Client: How does a small helical binder cover an exposed greasy patch while accommodating the positive charges beside it? That is the problem on this Shewanella CheY-like receiver domain-containing protein.

The target is: MLDNIKNAPSLNGFNVLLVDDVNINLVLGKRLLTKLGVNVDIADSGAQCLEKMNLNDYHLILLDIQMEPMTGLETMARIRKQARWNQVSIVAVSSSLTEEVISQCRAFSVEQFLKRPFLKADLEAVLSSVAKKG

The starting minibinder is: MGEGEEEEEEEEEEEEQLRRDLRVLYRQFRKEMREVAAASRSSRRELRREVIKRVRIYKKILLD

Predicted complex (target, then binder):
């Protein structure tokens, strides 16, 4: 057995909030994140995302763009308006990554994206990029 | 009580969680297939293909 686990960045104590208003997306994302060894919380709305950020500190928010009534864009805007959260790492998740969506996210200093469906390797790459900043 | 009994209880709990997760997937699949049936005739075939492809990926994630 090769040292696949040893090649992953250290994720001890790494806290992720997974935000999506579709139940299966939360189930799948939580399962994959758990297998990668991170601490994962879930939120089923933009409002719940903000509530949980008030209660806990997260290194990374995985934020679905296509939520209602508070969209992912509205959620990231509210996060970026608060000084305590204006530097938090956000990865935008979408089933469609058009140039318009990417441009809108970049207006809120969100530079990383994850297209659904994603697999363990896609998540691992994103987590590695974010973890290197800590 | 031994470690064997604790491991057996964990295994049963994991199996129950997998069954619950598969039911969530199946419920979502049925919902999406109803939406495909309601879509325009010209787009149904492509939409059905996309749903089936995605469900196969999701099932693989859950079983892996």
């Amino acid at each position: 057995m090769l040292d696949n686990i040893k090649n992953a960045p250290s994720l001890n104590g790494f806290n992720v909030l997974l935000v999506d208003d579709v139940n299966i997306n939360l189930v799948l994302g939580k399962r994959l994140l758990t297998k990668l060894g991170v601490n994962v919380d879930i939120a089923d709305s933009g409002a719940q995302c903000l509530e949980k950020m008030n209660l806990n500190d997260y290194h990374l928010i995985l934020l679905d763009i296509q939520m209602e009534p508070m969209t992912g864009l509205e959620t990231m805007a509210r996060i970026r308006k608060q000084a305590r959260w204006n530097q938090v790492s956000i990865v935008a998740v979408s089933s469609s990554l058009t140039e318009e969506v990417i441009s809108q996210c970049r207006a809120f200093s969100v530079e990383q994206f994850l297209k659904r469906p994603f697999l363990k390797a896609d998540l691992e790459a994103v987590l590695s990029s974010v973890a290197k900043k800590g | 009580m031994g470690e064997g009994e604790e491991e057996e209880e964990e295994e049963e709990e994991e199996e129950e969680q997998l069954r619950r997760d598969l039911r969530v997937l199946y419920r979502q699949f049925r919902k999406e297939m109803r939406e495909v049936a309601a879509a325009s005739r010209s787009s149904r075939r492509e939409l059905r293909r996309e749903v089936i492809k995605r469900v196969r990926i999701y099932k693989k994630i859950l079983l892996d």

Consultant: Two binder helices share the job. Binder Val24, Leu25 and Gln28 gather around target Ile24, while binder Tyr58, Ile61 and Leu62 cover target Leu28. Binder Asp21 and Asp64 meet target Arg31 and Lys35, respectively. All structures and binding changes here are computed, not measured.

Client: With V55A/L62I, is binding tightened or loosened?

Consultant: Tightened, by prediction, so this becomes the baseline. Binder Ile62 keeps leucine's contact with target Leu28 and backbone hydrogen bond to Arg31, and adds packing against Val27 and Arg31. Its earlier branching may fit better, though position 55, off the interface, could contribute. Elsewhere, binder Tyr58 gains target Ile24 and packing on target Pro117 is lost. Target Lys35 shifts its backbone hydrogen bond from binder Asp64 to Ile61 and forms a salt bridge with Asp64.

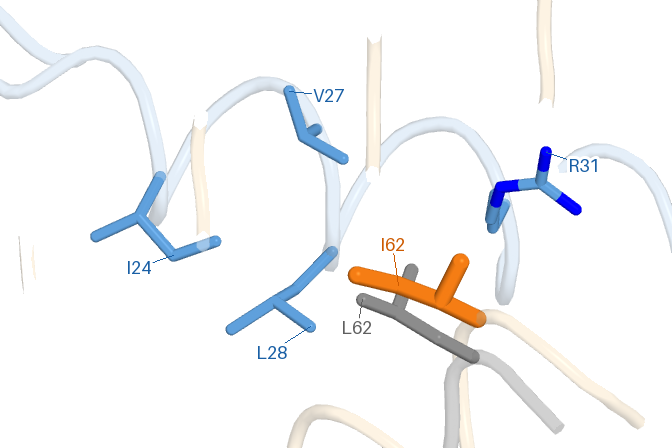
L62I beside target Val27, Leu28 and Arg31, with the old side chain gray, the new orange and target residues blue. Throughout, dashed lines are the polar contacts of just the one model drawn; the text counts only contacts that most of the models share.

Client: Does L25M/I61P raise, lower or preserve binding?

Consultant: It lowers predicted binding sharply, leaving no reliable pose. Binder Leu25 normally touches target Ile24, and binder Ile61 nestles against target Leu28, Leu32 and Leu119. Proline probably disrupts both that packing and its own helix.

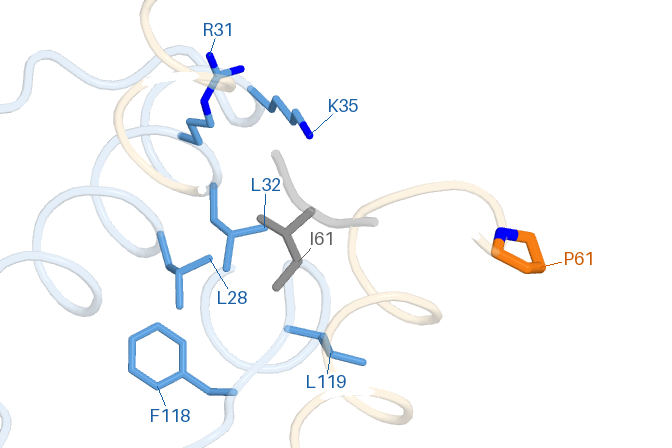
I61P overlaid on the baseline pose, near target Leu28, Leu32 and Leu119.

Client: Would D21E/V24D bind any differently from the baseline?

Consultant: Yes, far more weakly in the model. Binder Val24 lies against target Asn23, Ile24 and Val27, where burying a charge is probably costly. The longer glutamate may also misalign the salt bridge to target Arg31.

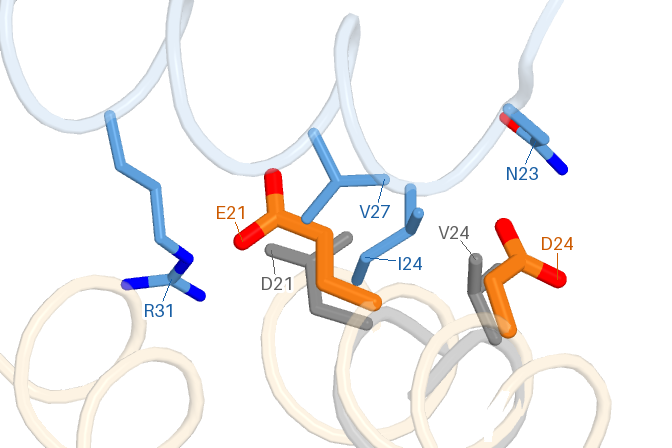
D21E/V24D overlaid on the baseline pose, near target Ile24, Val27 and Arg31.

Client: Does D21S/I62V tighten or loosen binding?

Consultant: It is predicted to loosen it greatly. Serine cannot replace binder Asp21's charge pairing with target Arg31, and valine offers target Val27 and Leu28 one carbon fewer. Either loss could be responsible.

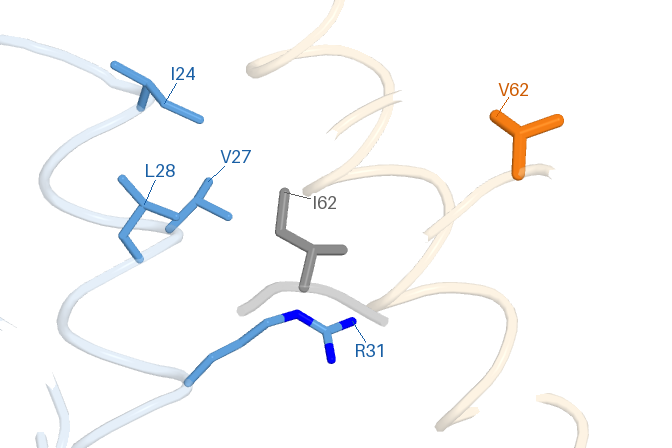
I62V overlaid on the baseline pose, near target Val27 and Leu28.

Client: Does V24D/Q28I raise, lower or preserve binding?

Consultant: It lowers computed binding steeply. Both original binder residues touch target Ile24. Aspartate beside that hydrocarbon is again a suspect, though neither swap appears alone.

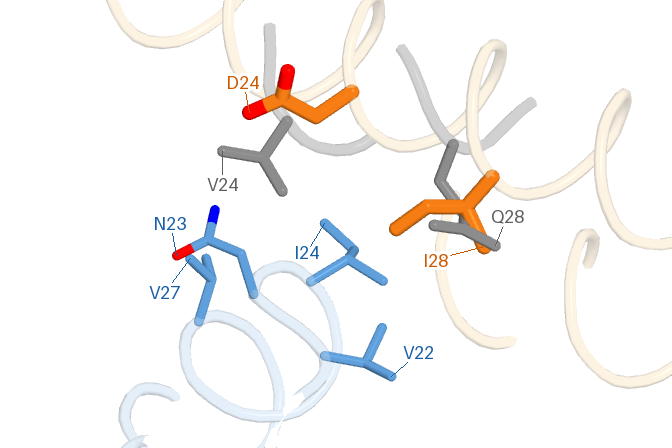
V24D/Q28I near target Asn23, Ile24 and Val27.

Client: Would E15A/A39S make any difference?

Consultant: Yes, predicted binding is much weaker, with no dependable pose. Neither original residue steadily touches the target, so the contacts don't explain this result.

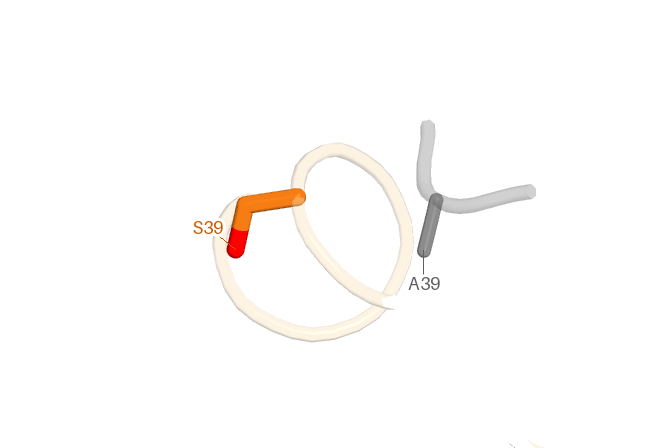
A39S overlaid on the baseline pose, with no target residue close enough to draw.

Client: With Y58N/I62T, is binding tighter or looser?

Consultant: Far looser, as modelled. Binder Tyr58 and Ile62 together cover target Ile24, Val27 and Leu28. Smaller, polar replacements probably shield those greasy side chains poorly.

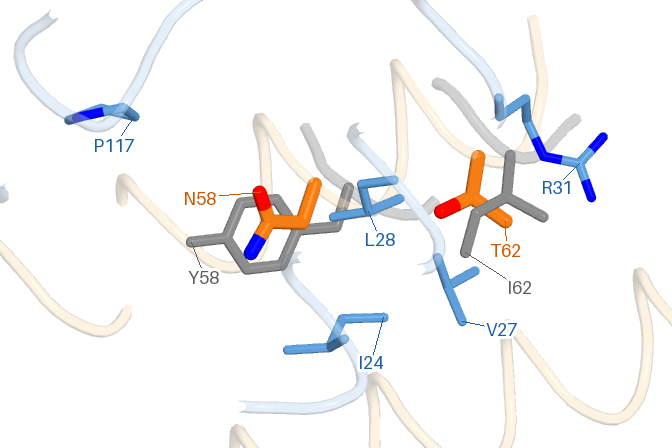
Y58N/I62T near target Ile24, Val27 and Leu28.

Client: Does V24F/I61F raise, lower or preserve affinity?

Consultant: It lowers expected affinity severely. Binder Val24 fits against target Ile24 and Val27, and binder Ile61 among three target leucines. Phenylalanine is hydrophobic too, but its rigid ring may be too bulky at one or both sites.

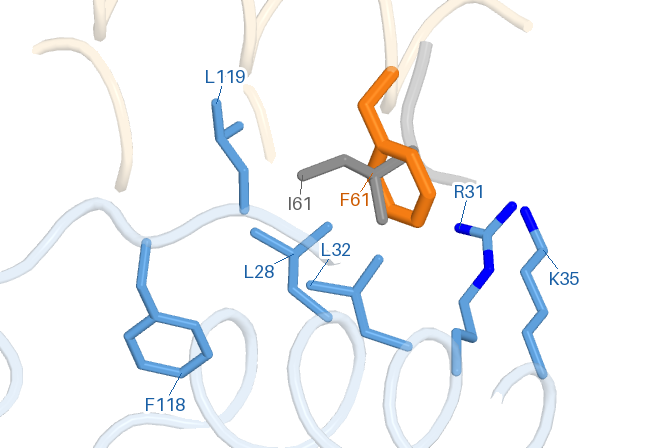
I61F near target Leu28, Leu32 and Leu119.

Client: Would D21N/D64Q bind any differently?

Consultant: Yes, far more weakly, by prediction. The two binder aspartates pair with target Arg31 and Lys35. Amides can hydrogen-bond but carry no charge, so lost electrostatic attraction is a plausible cause.

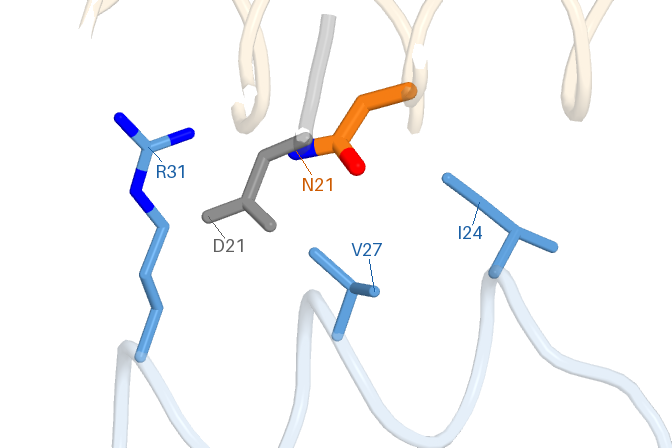
D21N near target Val27 and Arg31.

Client: Is binding tightened or loosened by Q17M/I61N?

Consultant: Greatly loosened in the model. Binder Gln17 only grazes target Arg31, so suspicion falls mainly on binder position 61, where a polar amide would face the target's leucines.

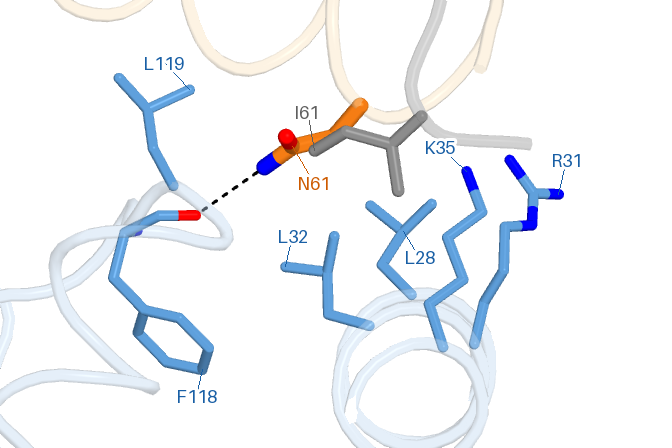
I61N near target Leu28, Leu32 and Leu119.

Client: Does Q17N/Q28S raise, lower or preserve binding?

Consultant: It roughly preserves predicted binding, and the baseline stays. Like the glutamines they replace, binder Asn17 brushes target Arg31 and binder Ser28 touches target Ile24. Binder Tyr58 loses target Ile24 and binder Asp64 loses its salt bridge, suggesting that neither contact is essential.

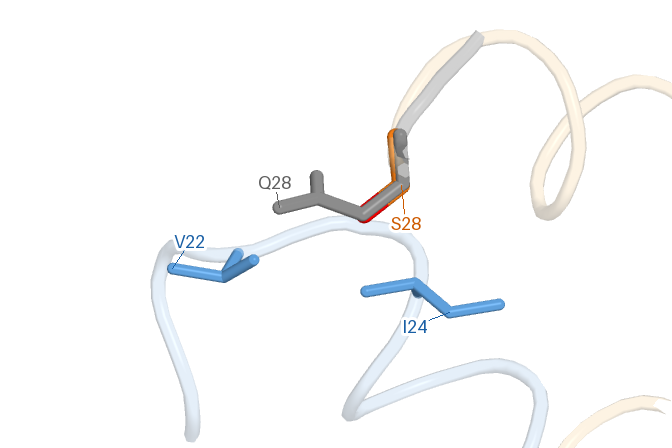
Q28S near target Val22 and Ile24.

Client: Would I62F/D64S bind differently from the baseline?

Consultant: Yes, much more weakly, as computed. Phenylalanine may crowd target Val27, Leu28 and Arg31, where binder Ile62 fits. Serine forfeits the salt bridge to target Lys35, though the previous variant tolerates that loss.

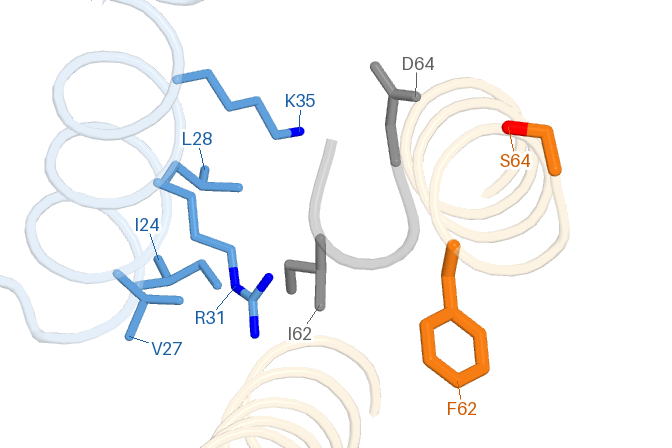
I62F/D64S overlaid on the baseline pose, near target Leu28, Arg31 and Lys35.

Client: With I57M/I61T, does binding tighten or loosen?

Consultant: Predicted binding loosens drastically. Binder Ile57 only skims target Leu119, whereas binder Ile61 engages all three leucines. Threonine keeps isoleucine's branching but is smaller and bears a hydroxyl, probably a poor match there.

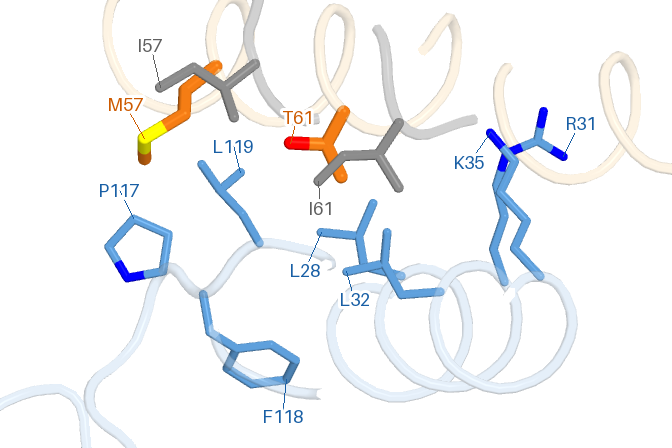
I57M/I61T near target Leu28, Leu32, Pro117 and Leu119.

Client: Does V24I/L25V raise, lower or preserve binding?

Consultant: It approximately preserves modelled binding, and isn't carried forward. Both new side chains still touch target Ile24, suggesting some freedom among aliphatic residues. Binder position 24 loses target Asn23 and Val27, binder Ile62 also loses Val27, and the salt bridge to target Lys35 goes, while binder Ile57 gains target Pro117.

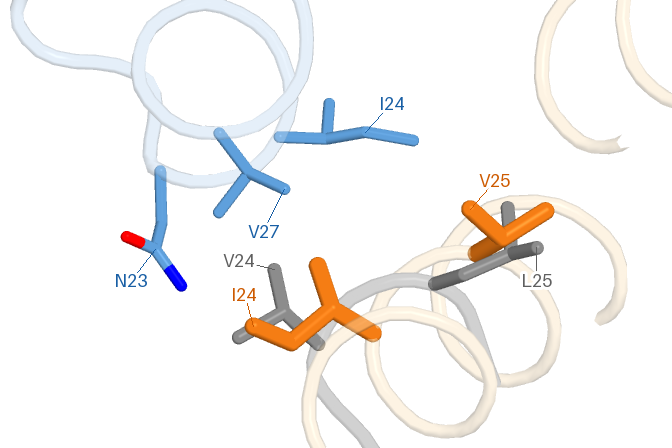
V24I/L25V near target Asn23, Ile24 and Val27.

Client: Would D21F/I62V change binding?

Consultant: Yes, it is predicted to be far weaker. Phenylalanine removes the charge facing target Arg31, and valine trims the side chain covering target Val27 and Leu28. Both variants with I62V also replace binder Asp21, so valine's own effect is unclear.

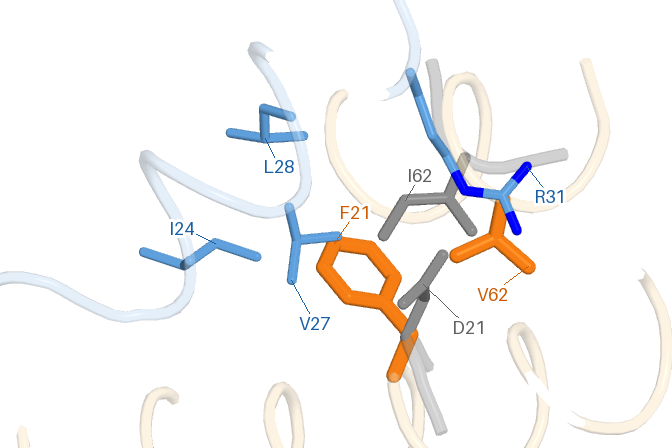
D21F/I62V overlaid on the baseline pose, near target Val27, Leu28 and Arg31.

Client: With E16A/K60R, is binding tightened or loosened?

Consultant: Tightened, according to the prediction, and both swaps join the baseline. Neither position steadily touches the target before or after, so contacts offer no explanation. Alanine favors helices and might steady the binder's glutamate-rich stretch.

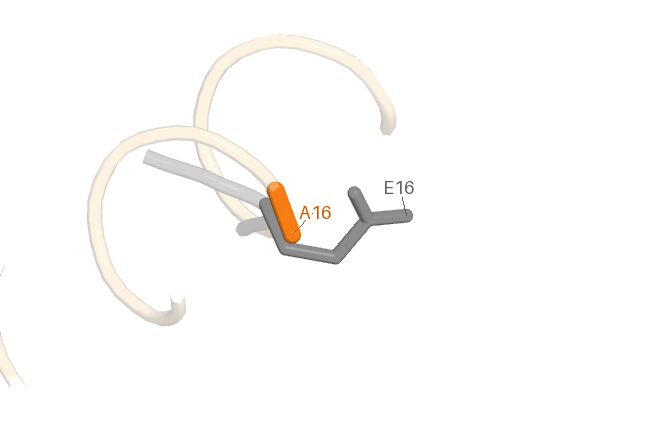
E16A, with no target residue close enough to draw.

Client: Does D21Q/Q28V raise, lower or preserve binding?

Consultant: It lowers expected binding sharply. Glutamine cannot keep binder Asp21's salt bridge to target Arg31. Valine, opposite target Ile24, suits helices less well than glutamine and may add to the cost.

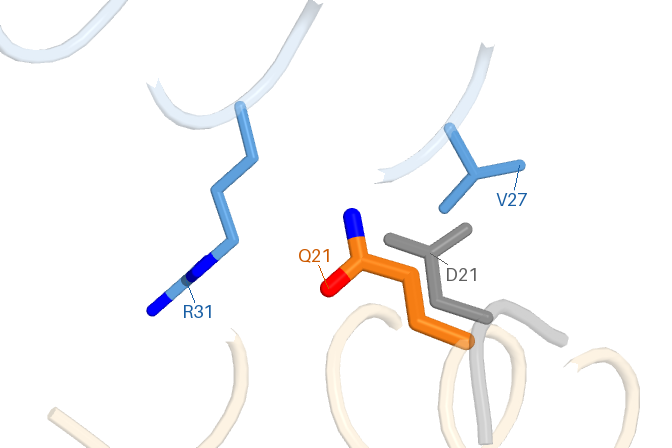
D21Q near target Val27 and Arg31.

Client: Would Q28H/K53R bind any differently from the baseline?

Consultant: Yes, more strongly in the model, so both swaps are kept. Binder His28 touches target Ile24 as glutamine does, perhaps offering it a flatter surface. Binder position 53 stays off the interface, and neither swap can take sole credit.

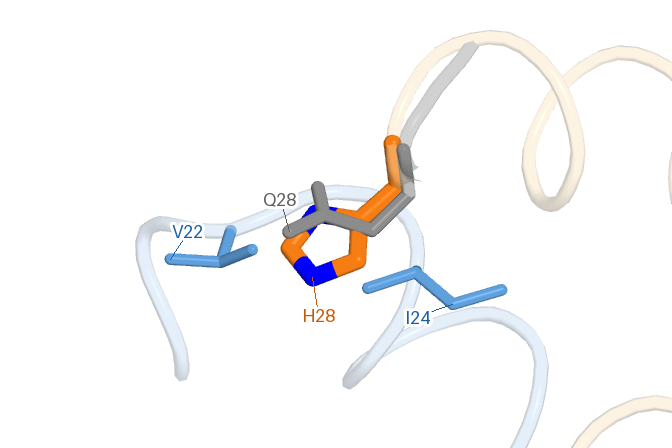
Q28H near target Val22 and Ile24.

Client: Which design comes out best overall?

Consultant: The one carrying E16A/Q28H/K53R/V55A/K60R/L62I. Its predicted binding is far better than the starting design's, and its interface is modelled with confidence.

Its sequence is: MGEGEEEEEEEEEEEAQLRRDLRVLYRHFRKEMREVAAASRSSRRELRREVIRRARIYKRIILD

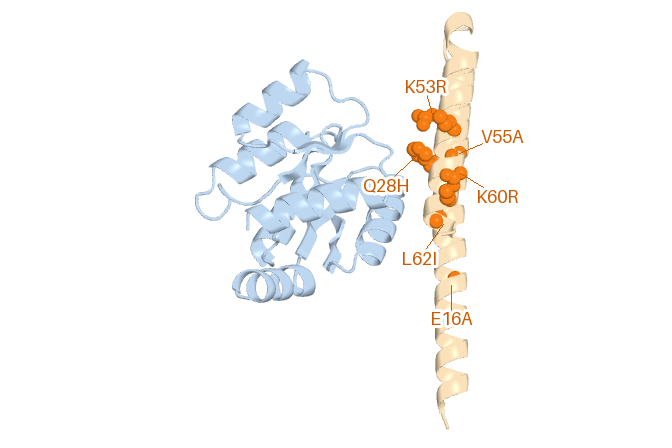
The final complex, with the target pale blue, the binder pale orange and side chains changed from the start as orange spheres.

Client: What does this target want from a binder?

Consultant: The predictions favor medium-sized aliphatic side chains at the center: binder Ile61 against target Leu28, Leu32 and Leu119, and binder Ile62 against target Val27, Leu28 and Arg31. Around target Ile24, they favor aliphatic residues at binder positions 24 and 25, alongside Tyr58 and His28, though position 28 also accepts glutamine or serine. At the rim, they favor binder Asp21 opposite target Arg31, while binder Asp64's salt bridge to target Lys35 looks more dispensable.

They argue against replacing binder Asp21, placing aspartate at binder position 24, or putting proline, polar groups or phenylalanine in the aliphatic center. Because the swaps come in pairs, each preference remains an inference, best supported at binder positions 21 and 61.